The target is a YdhG-like domain-containing protein.

Target sequence: MPTSRNNANKNAGSEPKLLSGGNPQIPKGEGDGPVQAYIAAMPEWKRSLGERLDSLIVRTVPDVHKAVKWNQPFYGHDGEGWFLSFRCYTKYVQVQFFRGTSLDPVPPKASKHAEVRYVDICEDDDLDEGRLRSWIEQASNLPGEKM

Starting binder sequence: SEEEREETKRDALEAMRAFRIFLEESARTAREIREKAIETGDFEKALEDFINAIRGMKYQSLGHKEEAEELKRRLQ

Modelled complex:
């Protein structure tokens, strides 16, 4: 009998619902557990990307504080707010830098929120982990956004 | 193309459903903060949590709006 987490759980009938864009609906919660539940529920190619993002963030900021809020992983520092979140959309995973306009270079996609910048990562993109690590390191040293 | 247009319509319906779910989650969050304030009596923390929740809702509302604007553009 297959013992993969997905296969083992089909007899239990319990997998997270997917919202718009394949975004997993995960109950809010502090710590690594909810974030890993979100990543495990990410569909198709997005799951391995979520694992890579989480690993890169933890390697760059070893004491990072994690949560799932608003059906998204959030990364920040305890008591000092959040510097990064990400979520699933239909054709990409969107990384959000809350102080994105203060990063060098400035991430490419603007938000109507003045300080926010996005990085949209598509299935066929080569992930520039060096650039992402640099952004994560810079963002982690800026004031976070409390939510 | 007609296929792309139909796909965009389905995506739009899903985005509207996701927004309804966001509203339900927002209502539940507000209720939980109020209930915790009554239970603990710690109103200073409860108001801080409430302000932070409102800020989170503002970010989420903006994201939902941006998604809808993109979908609307695709229907041109």
């Amino acid at each position: 009998m297959p013992t993969s987490r997905n296969n083992a759980n089909k007899n239990a009938g319990s997998e997270p619902k997917l919202l718009s864009g394949g975004n997993p609906q995960i109950p809010k919660g502090e710590g690594d557990g909810p974030v890993q539940a979100y990543i495990a529920a990410m569909p198709e190619w997005k799951r391995s990307l979520g694992e890579r993002l989480d690993s890169l963030i933890v390697r760059t900021v070893p004491d990072v504080h994690k949560a799932v809020k608003w059906n998204q992983p959030f990364y920040g520092h305890d008591g000092e707010g959040w510097f990064l979140s990400f979520r699933c959309y239909t054709k990409y995973v969107q990384v959000q830098f809350f102080r994105g306009t203060s990063l060098d270079p400035v991430p490419p996609k603007a938000s109507k929120h003045a300080e926010v910048r996005y990085v949209d990562i598509c299935e066929d993109d080569d992930l520039d982990e060096g650039r992402l690590r640099s952004w994560i390191e810079q963002a982690s040293n800026l004031p976070g956004e409390k939510m | 193309s007609e296929e792309e247009r139909e796909e965009t319509k389905r995506d739009a319906l899903e985005a509207m459903r996701a927004f309804r779910i966001f509203l339900e989650e927002s209502a539940r969050t507000a209720r939980e903060i109020r209930e915790k304030a009554i239970e603990t009596g710690d109103f200073e923390k409860a108001l801080e949590d409430f302000i932070n929740a409102i800020r989170g809702m503002k970010y989420q509302s903006l994201g939902h709006k941006e998604e809808a604007e993109e979908l609307k553009r695709r229907l041109q």

All structures and binding outcomes described here are computational predictions, and none comes from an experiment.

## Round 1: Q60D and L62D

The starting binder is the first template. On its second helix, Q60 lies against target W70 and hydrogen bonds to target Q72, while L62 rests on target K112 and H113. Owing to Q60D and L62D, the complex is predicted to weaken sharply, and no reliable binding mode emerges. Short, charged aspartates are probably poor at covering these surfaces, although neither mutation is tested alone.

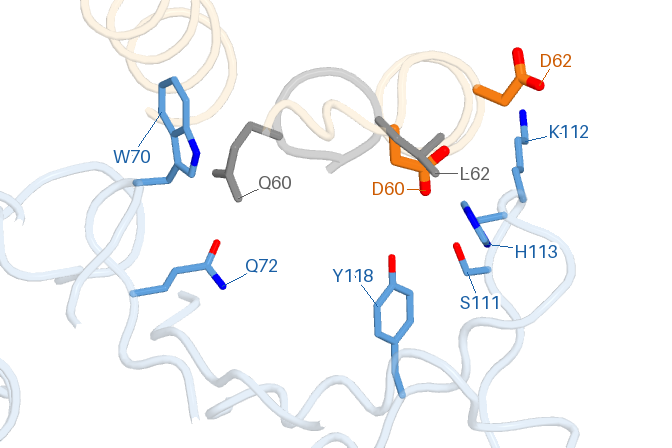
Q60D and L62D overlaid on the template's pose, with old side chains in gray, new ones in orange and target residues, including W70, Q72, K112 and H113, in blue. Only one of the repeated predictions is pictured each time, with dashes for its possible hydrogen bonds; the discussion ignores those that don't recur across predictions.

## Round 2: E67S

Binder E67, on helix 2, hydrogen bonds to target S20 and leans on target Y89. Incorporating E67S is expected to reduce affinity greatly. The variant cannot be placed on the target with confidence. Serine may be too short to reach the partners of the glutamate.

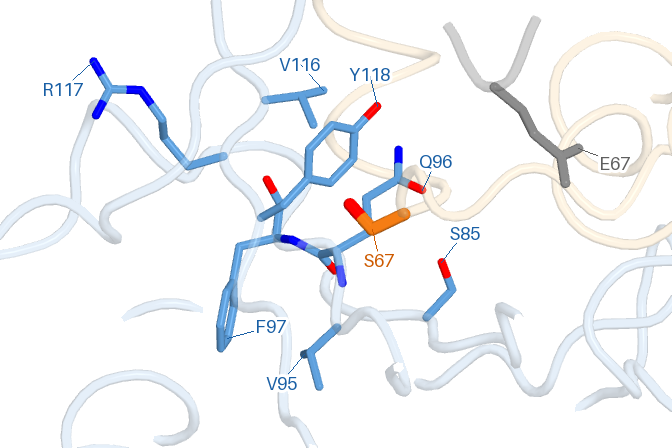
E67S overlaid on the template's pose, with target residues including Q96, V116 and Y118.

## Round 3: T29R and E67L

T29, on binder helix 1, only grazes target K28 and W70, and binder E67 contacts target S20 and Y89. With T29R and E67L, the binder's predicted hold loosens severely, leaving its position uncertain. Leucine cannot hydrogen bond through its side chain, and arginine could be repelled by target K28, but their contributions cannot be separated.

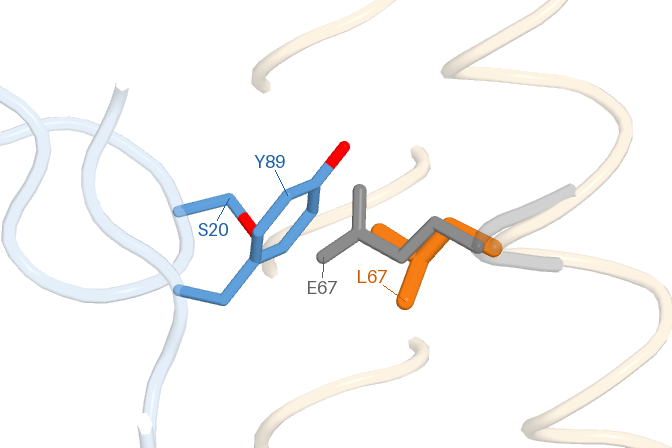
E67L overlaid on the template's pose, beside target S20 and Y89.

## Round 4: E32T and Y59F

Binder E32, on helix 1, forms a salt bridge with target K28. Binder Y59, on helix 2, nestles among target F98, H113, V116, E145 and M147, hydrogen bonding to H113 and E145. Judged against the template, the E32T/Y59F variant's modelled hold is far looser, and no dependable complex results. Threonine lacks the charge for the salt bridge and phenylalanine lacks the tyrosine hydroxyl, so either loss could be responsible.

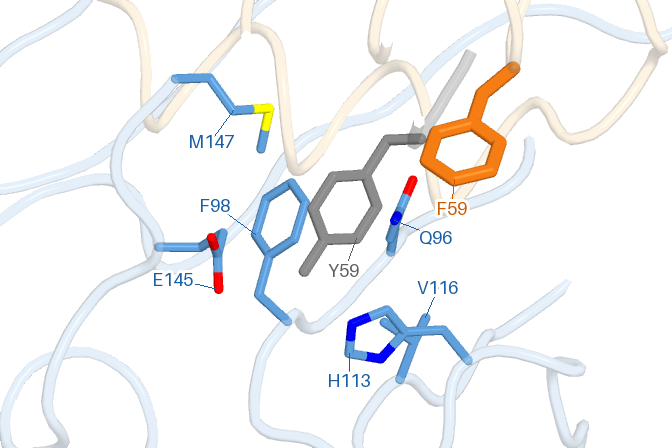
Y59F overlaid on the template's pose, among target F98, H113, V116, E145 and M147.

## Round 5: S26K

S26, on binder helix 1, sits against target W70. The S26K variant is likely to bind much less avidly than the template. Its bound arrangement is unresolved, but a long, charged lysine plausibly does not fit where serine meets the indole ring.

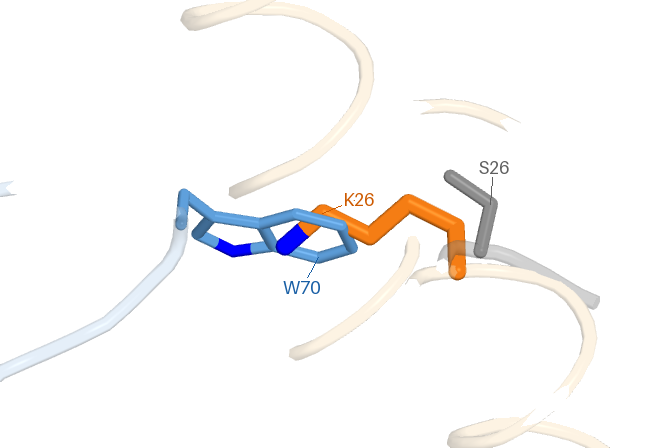
S26K overlaid on the template's pose, next to target W70.

## Round 6: E14A and E25Q

On binder helix 1, E14 touches target S20 and E25 hydrogen bonds to target N71. If the binder undergoes E14A and E25Q, its complex is predicted to form far less readily, with no trustworthy geometry. The pair removes negative charge facing a lysine-rich site, and alanine also shortens the reach toward target S20. Which mutation matters more is unknown.

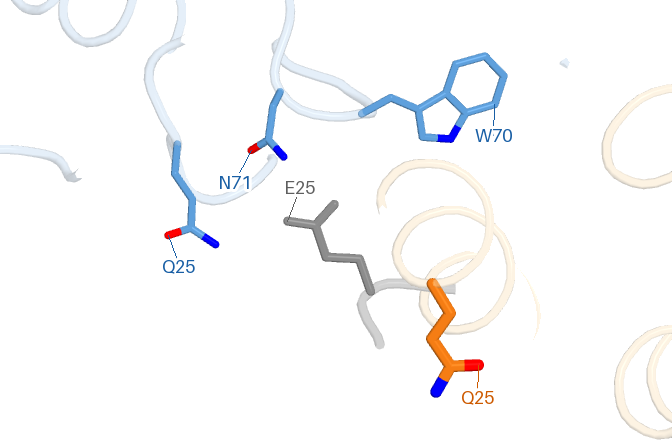
E25Q with target Q25, W70 and N71.

## Round 7: I21A

Binder I21, on helix 1, makes only glancing contact with target L19 and Q25. Owing to I21A, the modelled complex strengthens, and this variant becomes the template.

A21 now settles against target L19. Binder E25 gives up its hydrogen bond to target N71, lies along target K28 and W70, and hydrogen bonds to the W70 backbone. Removing a bulky, branched side chain may let helix 1 seat more closely.

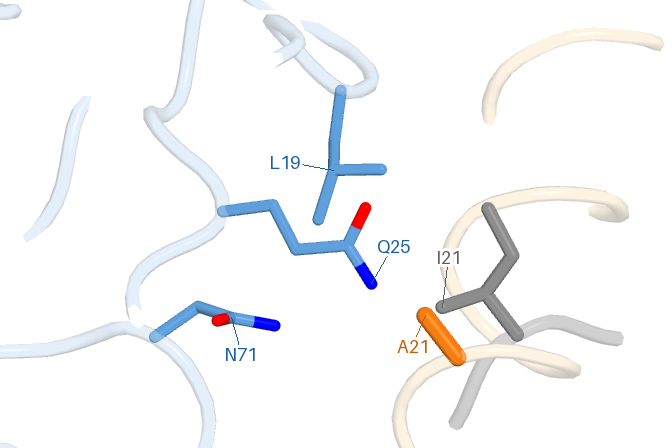
I21A with target L19, Q25 and N71.

## Round 8: N52E

N52, on binder helix 2, rests against K146 and M147 at the target's C-terminus. Incorporating N52E is predicted to cut affinity substantially.

E52 keeps the same neighbors, and binder E7 and D11 gain contacts with target K91 and T90, respectively. However, binder A21 leaves target L19, and binder E25 loses its contacts with target K28 and the W70 backbone. The added charge may shift the whole binder, although the local contacts do not explain the result.

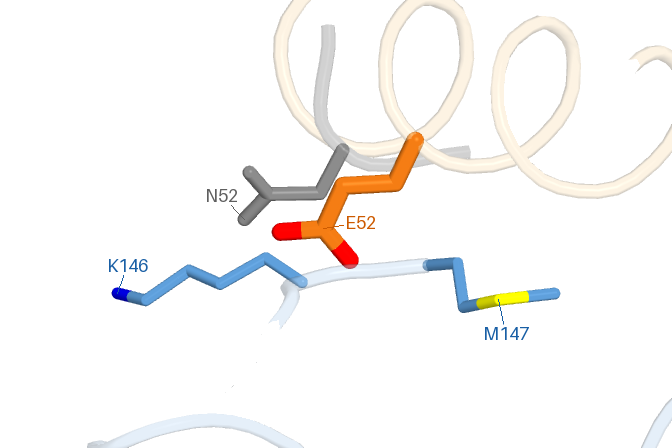
N52E with target K146 and M147.

## Round 9: Q60Y

Binder Q60 contacts target W70 and hydrogen bonds to target Q72. With Q60Y, the computed hold on the target loosens. Tyrosine touches target W70, Q72 and F74 but makes no hydrogen bond, and binder R55 no longer packs against target E145. The ring may be too bulky for this position despite reaching more of the surface.

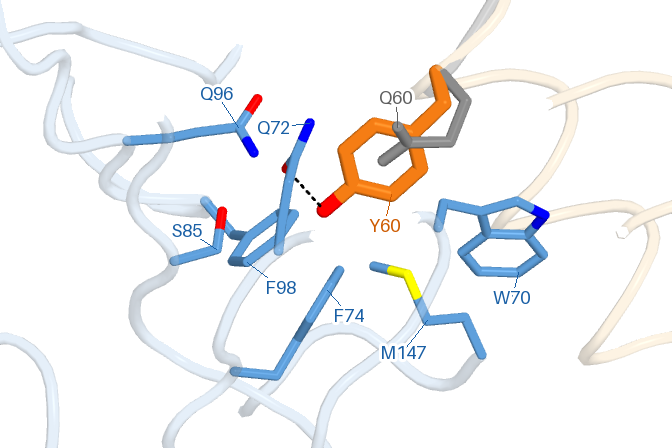
Q60Y with target residues including W70, Q72 and F74.

## Round 10: F22V

F22, on binder helix 1, presses against target W70. Judged against the template, the F22V variant's predicted hold is much looser. Valine still reaches the tryptophan, but binder S26 trades its hydrogen bond to that residue for simple contact, while binder T29 gains a hydrogen bond to target K28. A small branched side chain probably cannot cover the indole as a phenyl ring does.

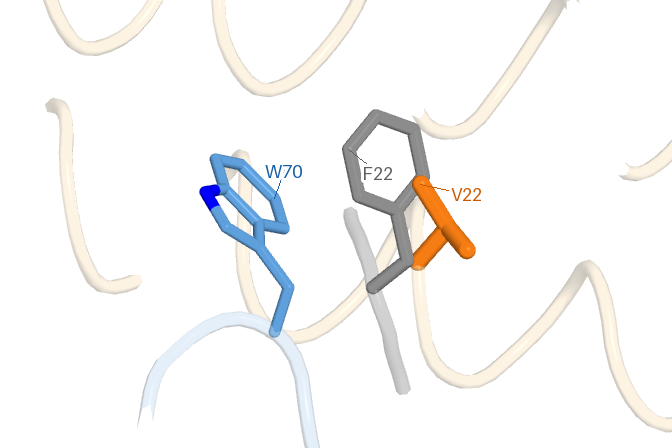
F22V with target W70.

## Round 11: E66Y

Binder E66, on helix 2, hydrogen bonds to target S111 and Y118 and to the backbone of target K112. The E66Y variant is expected to bind far less avidly than the template. Tyrosine finds no stable partner, and binder L62 loses contact with target K112. This polar site appears to need a compact carboxylate that can accept hydrogen bonds from several directions.

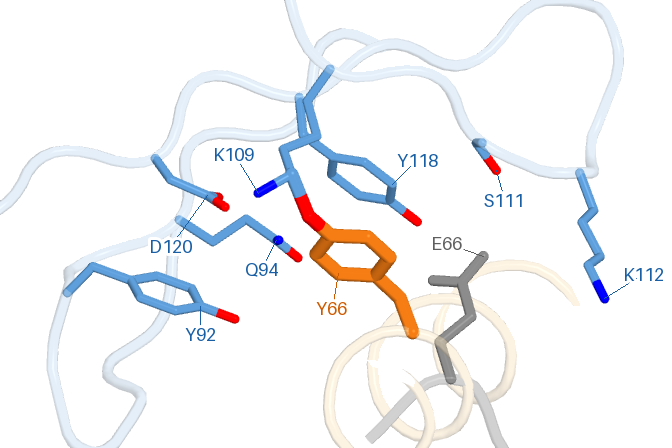
E66Y with target residues including S111, K112 and Y118.

## Round 12: E69D

E69, on binder helix 2, forms a salt bridge with target K112. If the binder undergoes E69D, its complex is predicted to form about as readily, and the template keeps E69. Aspartate preserves the salt bridge, presumably because the flexible lysine can adjust to a shorter partner.

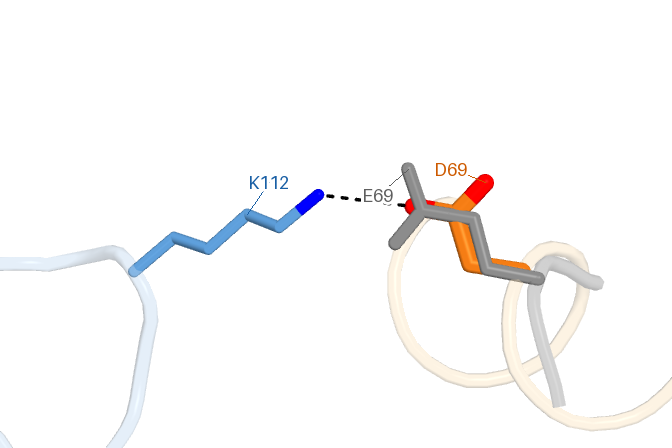
E69D with target K112.

## Round 13: A21M

The template's A21 lies against target L19. Owing to A21M, the computed complex weakens markedly. Methionine contacts target Q25 instead. Binder E25 loses its contacts with target K28 and the W70 backbone, and binder S26 loses its hydrogen bond to target W70. Much of the rearrangement in round 7 is undone, supporting the idea that bulk here keeps helix 1 from seating well.

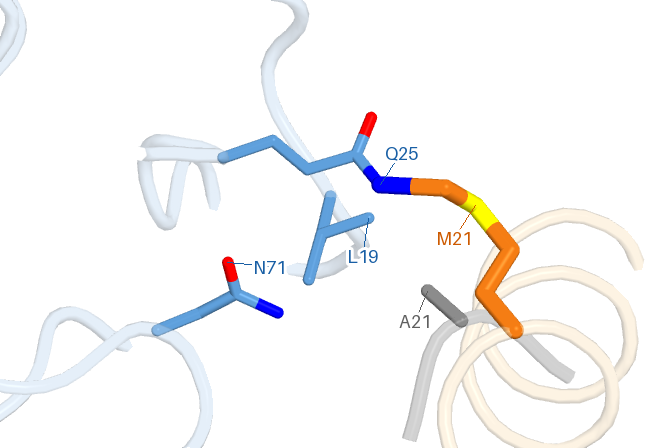
A21M with target L19, Q25 and N71.

## Round 14: E66K

Binder E66 is hydrogen bonded to target S111, Y118 and the K112 backbone. Incorporating E66K is expected to lower affinity steeply, and no convincing placement is found. The lysine side chain cannot accept hydrogen bonds and would bring positive charge near target K112. As with tyrosine, loss of the carboxylate is a likely cause.

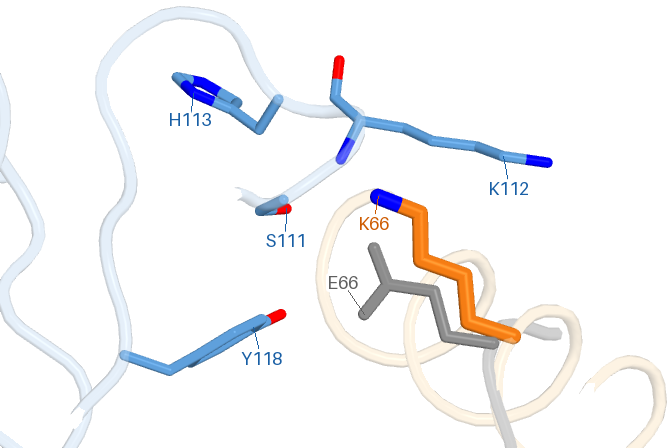
E66K overlaid on the template's pose, with target S111, K112, H113 and Y118.

## Round 15: Q60V

Binder Q60 combines packing against target W70 with a hydrogen bond to target Q72. With Q60V, the binder's predicted hold tightens, and the variant, carrying A21 and V60, becomes the template. Valine retains the tryptophan contact and gives up the hydrogen bond. No new contact explains the gain, but a compact nonpolar group may be easier to bury beside the indole than an amide.

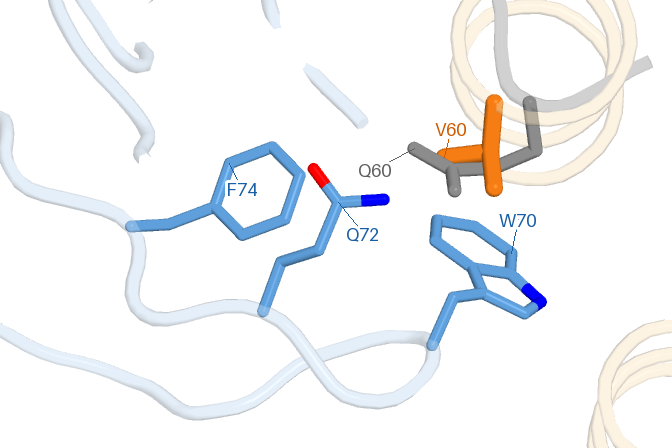
Q60V with target W70, Q72 and F74.

## Round 16: V60Q and E67Y

In this template, V60 touches target W70, while E67 hydrogen bonds to target S20, forms a salt bridge with target R87 and leans on target Y89. Judged against the template, the V60Q/E67Y variant's modelled hold is firmer, and both mutations are carried forward.

Binder Q60 regains its hydrogen bond to target Q72, and Y67 keeps only the contact with target Y89. Binder E7 gains a salt bridge to target K91, and binder D11 a hydrogen bond to target T90. Binder E66 shifts its packing from target Y118 to S111, and binder A21 parts from target L19.

This design differs from the round 7 template only by E67Y, so its advantage over that design belongs to the tyrosine. Aromatic packing against target Y89 may outweigh the lost polar contacts, a compensation that serine could not offer. Whether V60Q itself helps is unknown, since V60 is not tested with Y67.

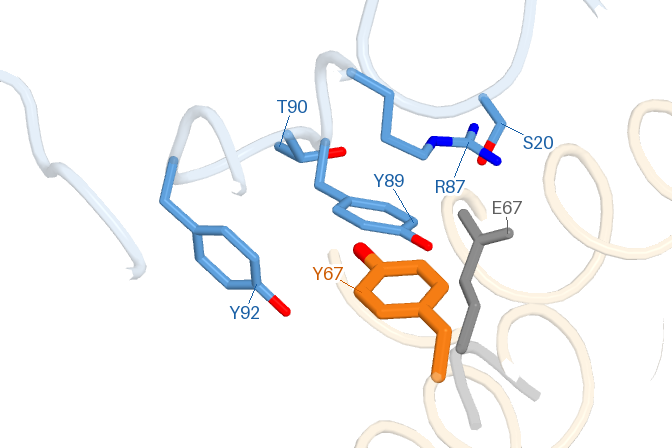
E67Y with target residues including S20, R87 and Y89.

## Round 17: R74E

R74, near the end of binder helix 2, lies close to the similarly charged target K91. The R74E variant is likely to bind about as well as the template, which keeps R74. Glutamate forms no lasting contact, and the salt bridge between binder E7 and target K91 disappears. Relief of repulsion may offset that loss, or this edge of the interface may contribute little.

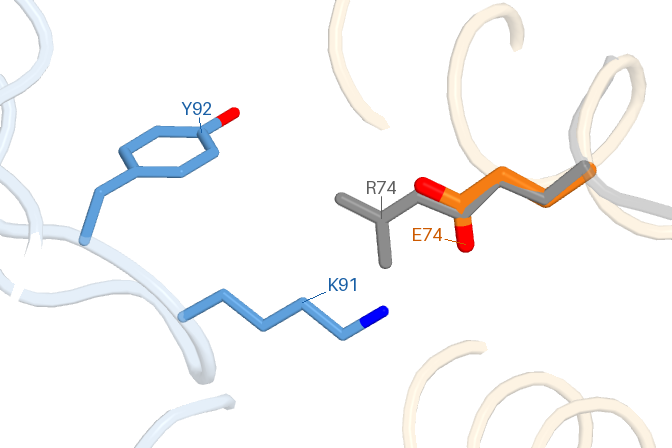
R74E with target K91 and Y92.

## Round 18: Q60H

The restored binder Q60 again contacts target W70 and Q72. If the binder undergoes Q60H, its complex is expected to form less readily. Histidine keeps the hydrogen bond to target Q72 and packs against target W70, Q72 and F74, while binder E7 loses its salt bridge to target K91. As with tyrosine here, a rigid ring may widen local contact at the expense of the overall fit.

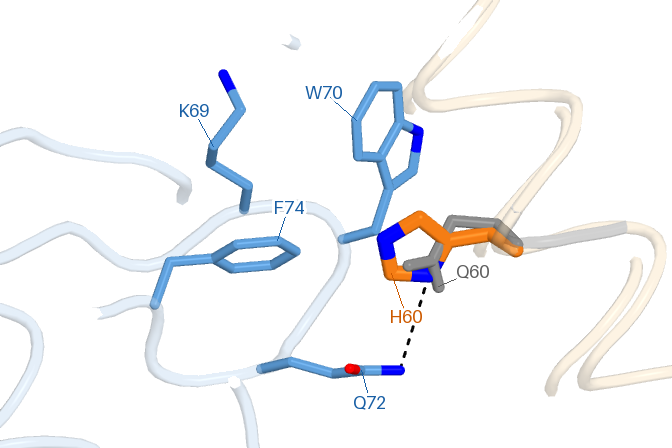
Q60H with target K69, W70, Q72 and F74.

## Round 19: S26L

In the current template, S26 hydrogen bonds to target W70. Owing to S26L, the complex is predicted to weaken greatly, so serine is retained. Leucine touches the tryptophan without a hydrogen bond, and binder M57 loses contact with it. Binder E25 also leaves target K28, although binder T29 gains a hydrogen bond to that lysine and binder A21 returns to target L19. Together with S26K, this suggests that larger side chains crowd the residues around the indole.

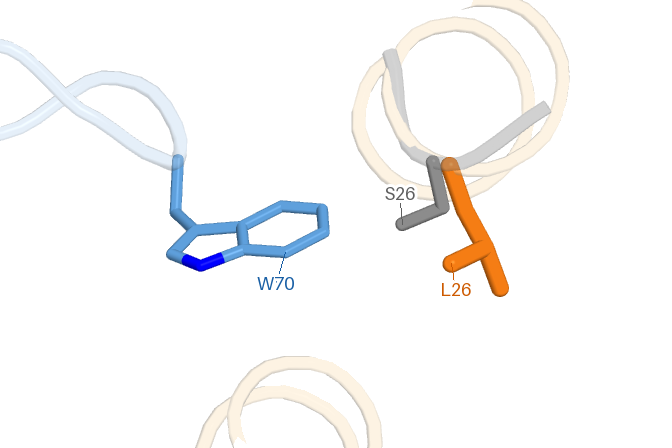
S26L with target W70.

## Final design

The best design is the round 16 variant, which is predicted to bind far better than the starting binder. It carries I21A and E67Y, with position 60 back at its original glutamine.

Final binder sequence: SEEEREETKRDALEAMRAFRAFLEESARTAREIREKAIETGDFEKALEDFINAIRGMKYQSLGHKEYAEELKRRLQ

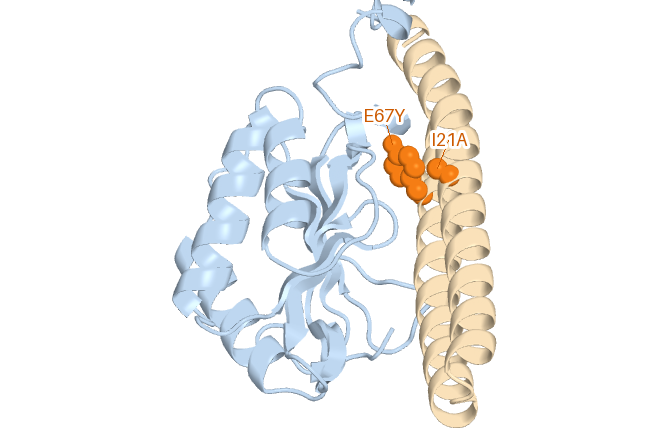
The whole final complex, with the target in pale blue, the binder in pale orange and the side chains that differ from the start as orange spheres.

## What the predictions favor

The predictions favor a binder that encloses target W70 without crowding it, using F22, E25, S26, M57 and residue 60. Binder position 22 does better with an aromatic ring than with valine, and position 26 with a small, polar serine than with lysine or leucine. Position 60 accepts glutamine or valine, with valine ahead in the only direct comparison, and disfavors rings. Nearby, position 21 prefers alanine to the bulkier isoleucine or methionine.

Along binder helix 2, the favored residues are glutamate at 66, for hydrogen bonds to target S111, Y118 and the K112 backbone, and tyrosine at 67, against target Y89. Neutral asparagine is preferred to glutamate at 52. Binder Y59 is extensively engaged and seems worth keeping, as do L62 and the acidic E14, E25 and E32, although each is changed only alongside another mutation. The binder's periphery is more tolerant, accepting either acid at 69 and a charge reversal at 74.

The binder changes to avoid are added bulk at 21 or 26, rings at 60, small side chains at 22 or 67, glutamate at 52 and loss of the carboxylate at 66. Extra local contacts alone do not ensure better predicted binding, which appears to depend on how well both helices sit on the target together.